# A nanobody against a Methanobacteriaceae DUF4440 protein

A tryptophan on a β-strand marks this site on the target, a DUF4440 domain-containing protein from Methanobacteriaceae, with leucines, valines and tyrosines around it. The structures and binding outcomes described here were all computed, and none was measured.

Target sequence: MTKVEVINKKALKESEEEVLERFKEFQMAMIEKDSVRLDEIMSENYTLTHMSGKTQTKQEYIDEIMDGTLNYYKSTINNPQITILDGNKAILKADVTLDAKVYGMKGTWTLHSTQSMEKIDNKWYMSKWDN

Starting nanobody: QLQLQESGPGLVKPSETLSLTCTVSGGSISSGLYAWSWIRQPPGKGLEWIGHILSNGYTDYNPSLENRVTISVDTSKNQFSLKLSSVTAADTAVYYCARYPLIGGYTSDSGYRGQGTLVTVSS

Modelled complex:
């Protein structure tokens, strides 16, 4: 079984394909616990804000993957929609289904996900450019 | 369908303890894979995470509040609660309880939030 899948993908422009490919790389790095790759893909100032308002820094997130607090086994990216702004900003929206064990709880979740990305030196990074 | 409803006093005196309860209906607190959370929004400001409790008893609190916060659950009443001690005017806010999946390295809107209750800290 493929660990990262994309389903219901429509035709994408080249820049949109690049954004999707970086998002897939992030999913694989999460699953493989590849801290070097995670560090490369996430911008230095990246933070994650959950629905609860809880925030995580890049290093906090990587640390939790590496210490076994967060474990991901499969990611299915459904119907990815990418909007490119100003040539160097992007928003990816998708329904993402994750098989995971997080904070001691194992299960499968589907999330309505929004991920901001920014192009720096001709390469896309996960970032928080959209405030 | 799942619903969350905040309850508790709307006025609290400085230095006292703010105490709120979230009553959950249409689903069980002890089921599943969710964070049961407290958040607040001070007037004119953004949402601030206070903390959460998981079904397995794990708690996590905002570091800026953690020495004043206790979150607990009463599964027999299908409720979870917030106590915030030593309040000041800065703790005046609309307080929300929420449920969300605690997963992923990106933003998600797959959660539920109550309607909110205003708590004013005033002498």
């Amino acid at each position: 079984m493929t660990k990262v899948e994309v389903i219901n993908k429509k035709a994408l422009k080249e820049s949109e394909e690049e954004v999707l490919e970086r998002f897939k790389e992030f999913q694989m790095a999460m699953i493989e616990k590849d801290s070097v790759r995670l560090d490369e893909i996430m911008s230095e100032n990246y933070t994650l804000t959950h629905m609860s308002g809880k925030t995580q820094t890049k290093q906090e997130y990587i640390d939790e993957i590496m210490d076994g607090t967060l474990n991901y086994y499969k990611s299915t990216i459904n119907n990815p929609q990418i909007t490119i702004l100003d040539g160097n900003k992007a928003i990816l929206k998708a329904d993402v289904t994750l098989d995971a064990k997080v904070y001691g709880m194992k299960g499968t979740w589907t999330l309505h996900s929004t991920q901001s990305m920014e192009k720096i030196d001709n390469k896309w990074y996960m970032s928080k450019w959209d405030n | 369908q799942l619903q969350l409803q905040e309850s508790g006093p709307g006025l609290v005196k400085p230095s006292e303890t703010l105490s709120l309860t979230c009553t959950v209906s249409g689903g069980s607190i002890s089921s599943g894979l969710y964070a049961w959370s407290w958040i607040r929004q001070p007037p004119g400001k953004g949402l601030e995470w206070i903390g959460h409790i998981l079904s397995n008893g794990y708690t996590d609190y905002n570091p800026s509040l953690e020495n004043r916060v206790t979150i607990s659950v009463d599964t027999s009443k299908n409720q979870f609660s917030l106590k915030l001690s030593s309040v000041t005017a800065a703790d005046t806010a609309v307080y929300y309880c929420a449920r969300y999946p605690l997963i992923g390295g990106y933003t998600s809107d797959s959660g539920y939030r109550g309607q909110g209750t205003l708590v004013t800290v005033s002498s």

Residues are numbered sequentially along each chain, not by an antibody scheme. Each round altered the working design, the best one found up to then.

1. N56L+S108R changed two binder loops. In CDR2, Asn56 had hydrogen-bonded to the backbone of target Tyr103, while in CDR3, Ser108 lay against target Leu111. The pair ranked worse and was dropped. No reliable pose emerged, so neither swap could be singled out.

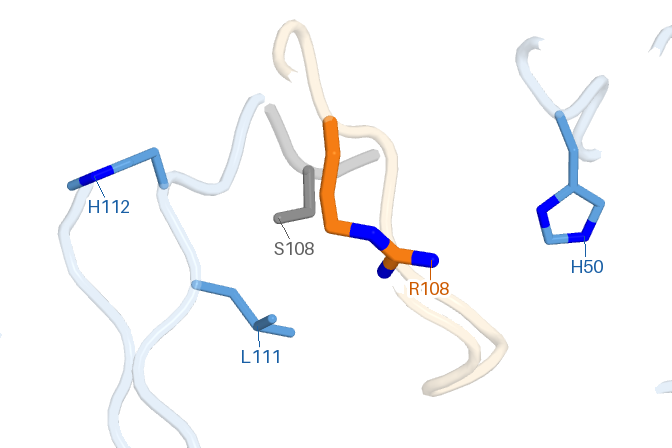
S108R near target His50, Leu111 and His112, with the old side chain gray, the new one orange and target residues blue. Each close-up shows one of several predicted models, with close polar atoms joined by dashes; the description keeps to bonds found in a majority of the models.

2. Y58A removed a CDR2 ring that rested on target Tyr103. Predicted affinity was about the same, and Tyr58 stayed. Alanine made no lasting contact, which suggested that the ring contributed little.

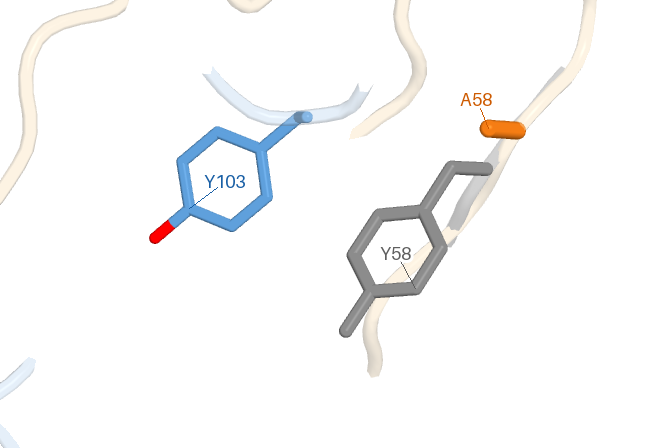
Y58A beside target Tyr103.

3. G104P replaced a CDR3 glycine that only grazed target Leu48, His50, Tyr61 and Tyr72. Predicted affinity was far higher, and the swap entered the working design. Proline settled against target His50, Tyr61 and Leu70, probably filling a largely hydrophobic hollow while stiffening the loop.

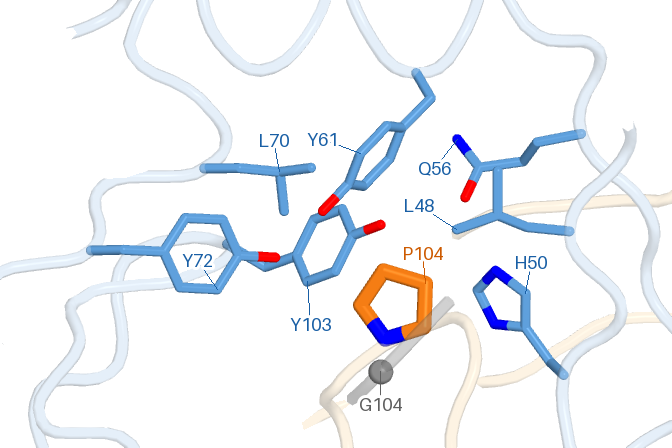
G104P among target Leu48, His50, Tyr61, Leu70 and Tyr72, with the old binder laid onto the new pose.

4. L54F enlarged a CDR2 leucine that touched target Tyr103 and Met105. The swap was predicted to diminish binding and was set aside. Phenylalanine kept Tyr103 but lost Met105, perhaps because the ring could not seat itself among its current neighbours.

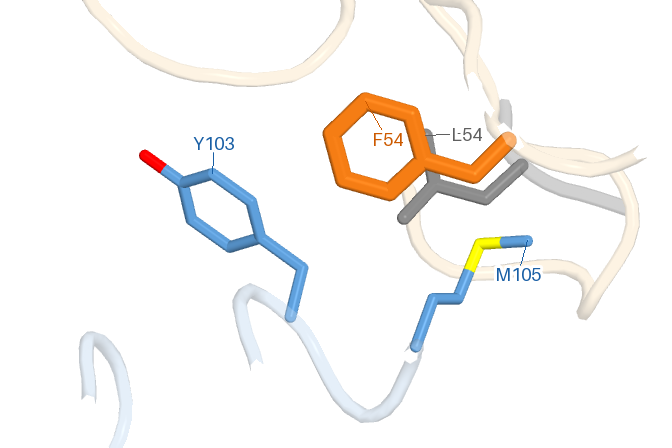
L54F with target Tyr103 and Met105.

5. L33I+I103A altered CDR1 Leu33, which lay on target Trp109 and made a backbone hydrogen bond to it, and CDR3 Ile103, which touched target Val102, Trp109 and Leu111. The variant ranked far worse and was discarded. It gave no dependable pose. Lost hydrophobic bulk at binder position 103 was a plausible cause, but the two swaps were not separated.

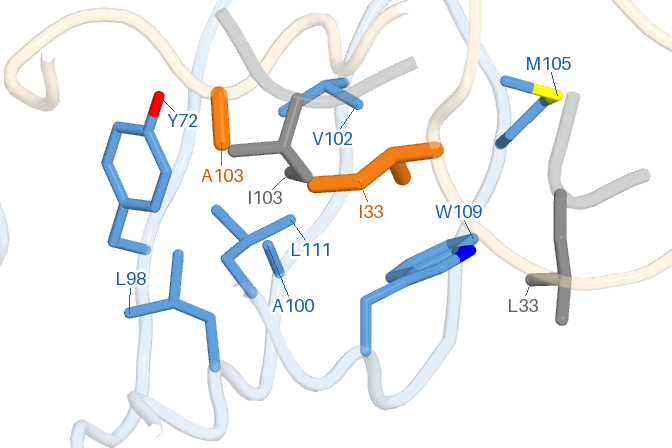
L33I+I103A around target Val102, Trp109 and Leu111.

6. I103L exchanged that same isoleucine, seated on target Val102, Trp109 and Leu111, for its isomer. Predicted affinity was far lower, so isoleucine remained. Leucine held only Leu111, and binder Leu33 lost its hydrogen bond to target Trp109, while binder Leu102 left target Met105 and Trp109. Moving one branch apparently unsettled the whole patch.

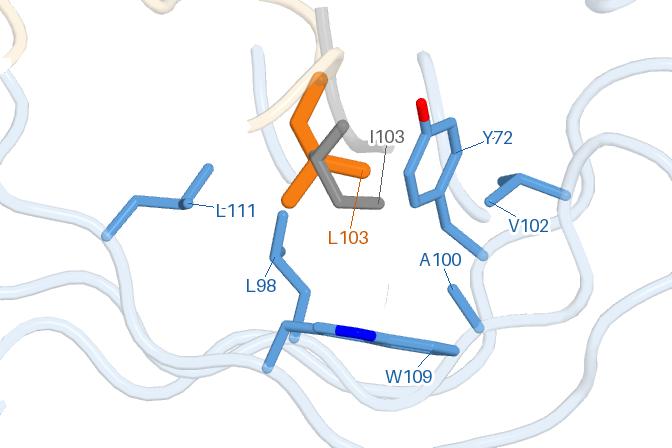
I103L facing target Tyr72, Leu98, Val102, Trp109 and Leu111.

7. Y100H put a smaller ring where CDR3 Tyr100 met the target loop residues Met51 and Ser52. The ranking hardly moved, and tyrosine was retained. Histidine touched the same partners, so either ring seemed adequate.

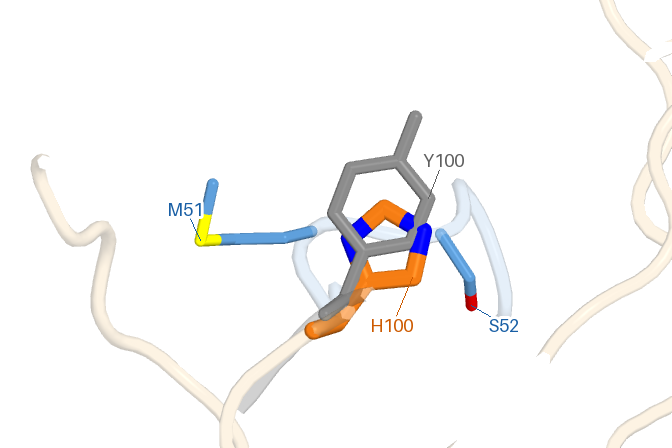
Y100H against target Met51 and Ser52.

8. Y100H+Y106P combined that swap with one at CDR3 Tyr106, which spanned target Val96, Leu98, Leu111, His112 and Ser113. This ranked worse and was not kept. His100 behaved as before. Pro106 made a backbone hydrogen bond to target Ser113 and touched target Trp129, but gave up the tyrosine's broad coverage of the strands. Since Y100H alone had been neutral, that loss was the likelier cause.

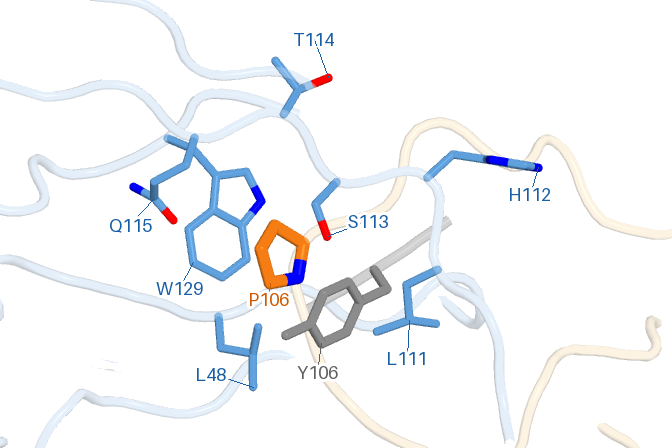
Y106P near target Leu111, His112, Ser113 and Trp129.

9. S110D placed an acid at a CDR3 serine that by then had no stable target contact. The swap was predicted to boost binding and joined G104P in the working design. Aspartate found no steady partner either, so the contacts did not explain the gain.

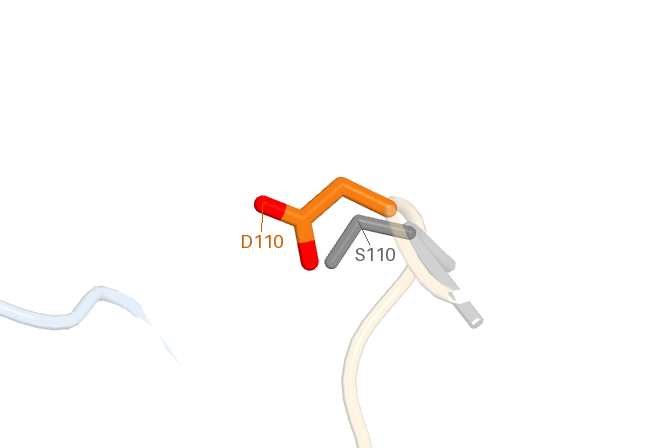
S110D, with no target residue close enough to draw.

10. I103L was tried on the updated design, where Ile103 still met target Val102, Trp109 and Leu111. Predicted affinity was lower, and the swap was rejected. This time leucine kept those partners and added target Tyr72 and Leu98, although binder Tyr106 lost target Val96. Isoleucine's β-branched shape seemed to matter more than wider reach.

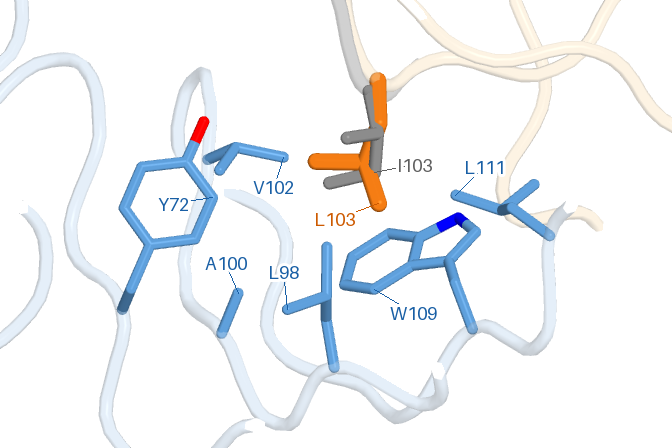
I103L amid target Tyr72, Leu98, Val102, Trp109 and Leu111.

11. L54F revisited binder Leu54, which now touched only target Tyr103. It ranked about level, leaving the working design unchanged. The ring found no additional partner, and binder Pro104 slipped off target Tyr61, so extra bulk alone appeared to offer nothing.

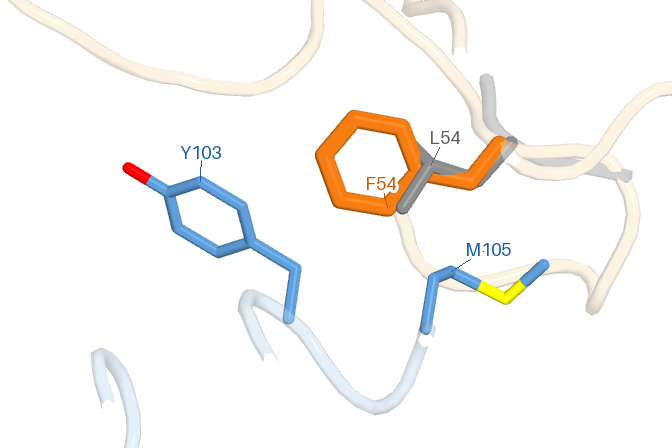
L54F alongside target Tyr103 and Met105.

12. D109R reversed the charge of a CDR3 aspartate that lay against target His112 and hydrogen-bonded to it. Predicted affinity was lower, and aspartate stayed. Arginine still touched His112 but lacked the bond, and binder Asn56 lost its bond to target Tyr103. A new bond from binder Thr107 to the His112 backbone apparently did not compensate.

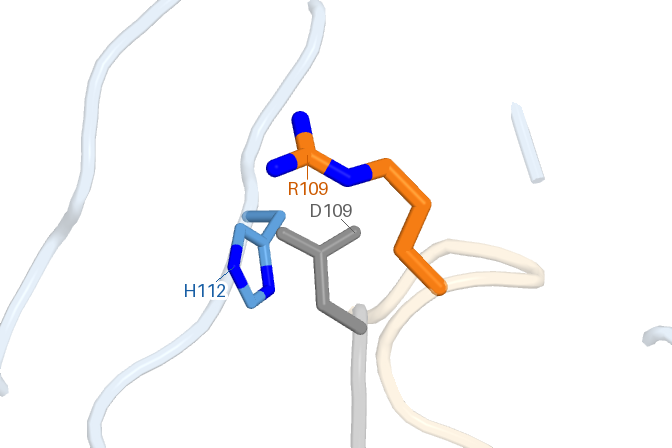
D109R at target His112, with the old binder laid onto the new pose.

13. S108L enlarged a CDR3 serine that merely brushed target Met51, Thr110, Leu111 and His112. The result ranked far worse and was abandoned. Leucine reached Leu111, but contacts shifted along the loop: despite some gains, binder Pro101, Pro104 and Tyr106 lost target Met51, Tyr61 and Val96, respectively. The position probably needed a small residue, consistent with the arginine variant in round 1.

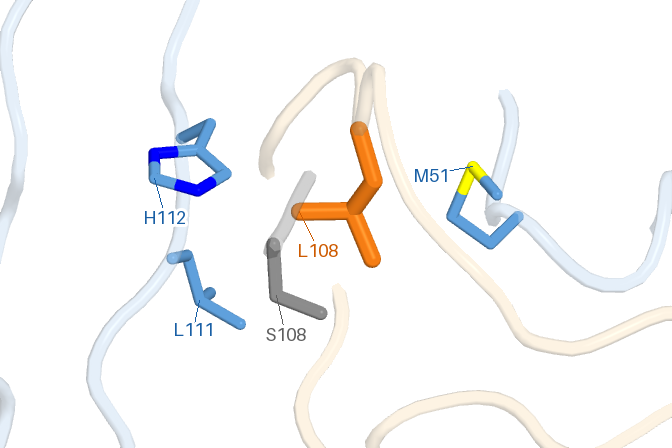
S108L near target Met51, Leu111 and His112, with the old binder laid onto the new pose.

14. L54F+L102A enlarged binder Leu54, on target Tyr103, and trimmed CDR3 Leu102, on target Val102, Met105 and Trp109. Predicted affinity was higher, and both swaps were carried forward. Phe54 now reached Met105 as well as Tyr103, while Ala102 kept only Trp109. L54F alone had been neutral on this background, so the alanine may have made room for the ring, though L102A was never tested by itself.

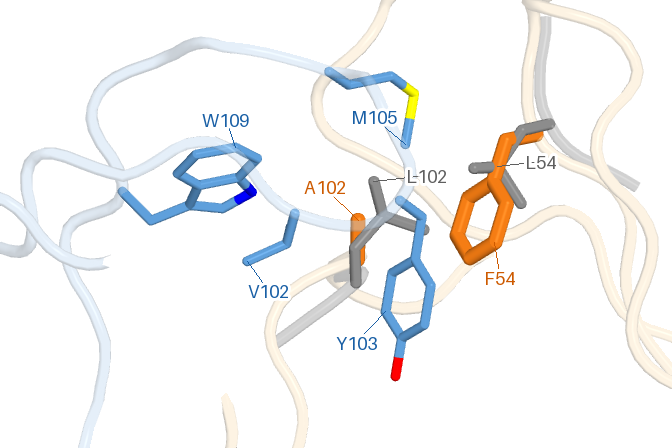
L54F+L102A with target Val102, Tyr103, Met105 and Trp109.

15. L33W introduced a large ring at the CDR1 leucine that rested on target Trp109 and bonded to it through the backbone. It ranked worse, and leucine was retained. Tryptophan preserved both interactions, spread along target Met105 through Thr108, and hydrogen-bonded to the backbone of target Lys106. These added contacts left the decline unexplained.

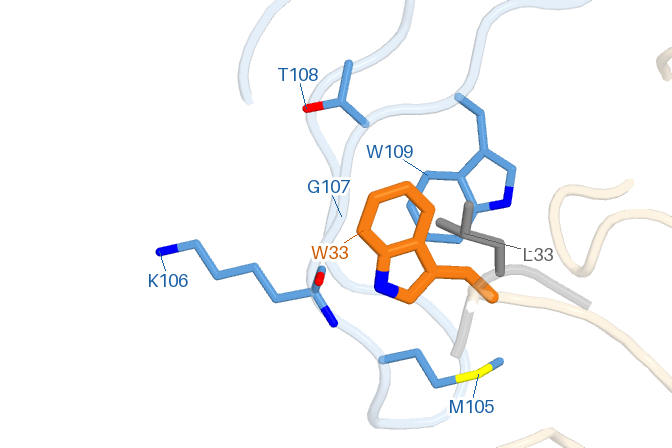
L33W along target Met105, Lys106, Gly107, Thr108 and Trp109.

The best design came from round 14 and carried L54F+L102A+G104P+S110D. It ranked far better than the start, with a confidently modelled interface.

Final nanobody: QLQLQESGPGLVKPSETLSLTCTVSGGSISSGLYAWSWIRQPPGKGLEWIGHIFSNGYTDYNPSLENRVTISVDTSKNQFSLKLSSVTAADTAVYYCARYPAIPGYTSDDGYRGQGTLVTVSS

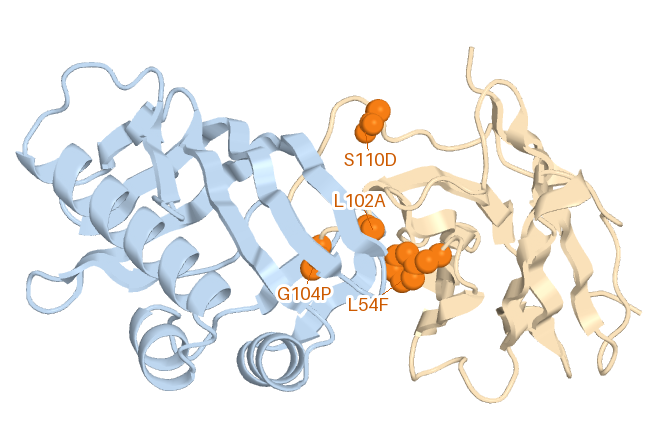
The final complex, with the target pale blue, the binder pale orange and the side chains changed from the start as orange spheres.

The predictions favored an interface carried mainly by a closely fitted CDR3. It needed isoleucine at 103 against target Val102, Trp109 and Leu111, proline at 104 by target Leu48, His50 and Leu70, and tyrosine at 106 across the strands. Aspartate suited binder position 109, bonding to target His112, and also 110, for no evident structural reason. Outside CDR3, binder Leu33 held target Trp109, and Phe54 covered target Tyr103 and Met105 when paired with a small Ala102. Binder Asp60 formed a salt bridge with target Lys54 but was never varied.

Binder positions 58 and 100 tolerated alanine and histidine, respectively. The predictions argued against reshaping Ile103, replacing Tyr106 with proline, adding bulk at 33 or 108, or reversing the charge at 109, even where a swap touched more of the target.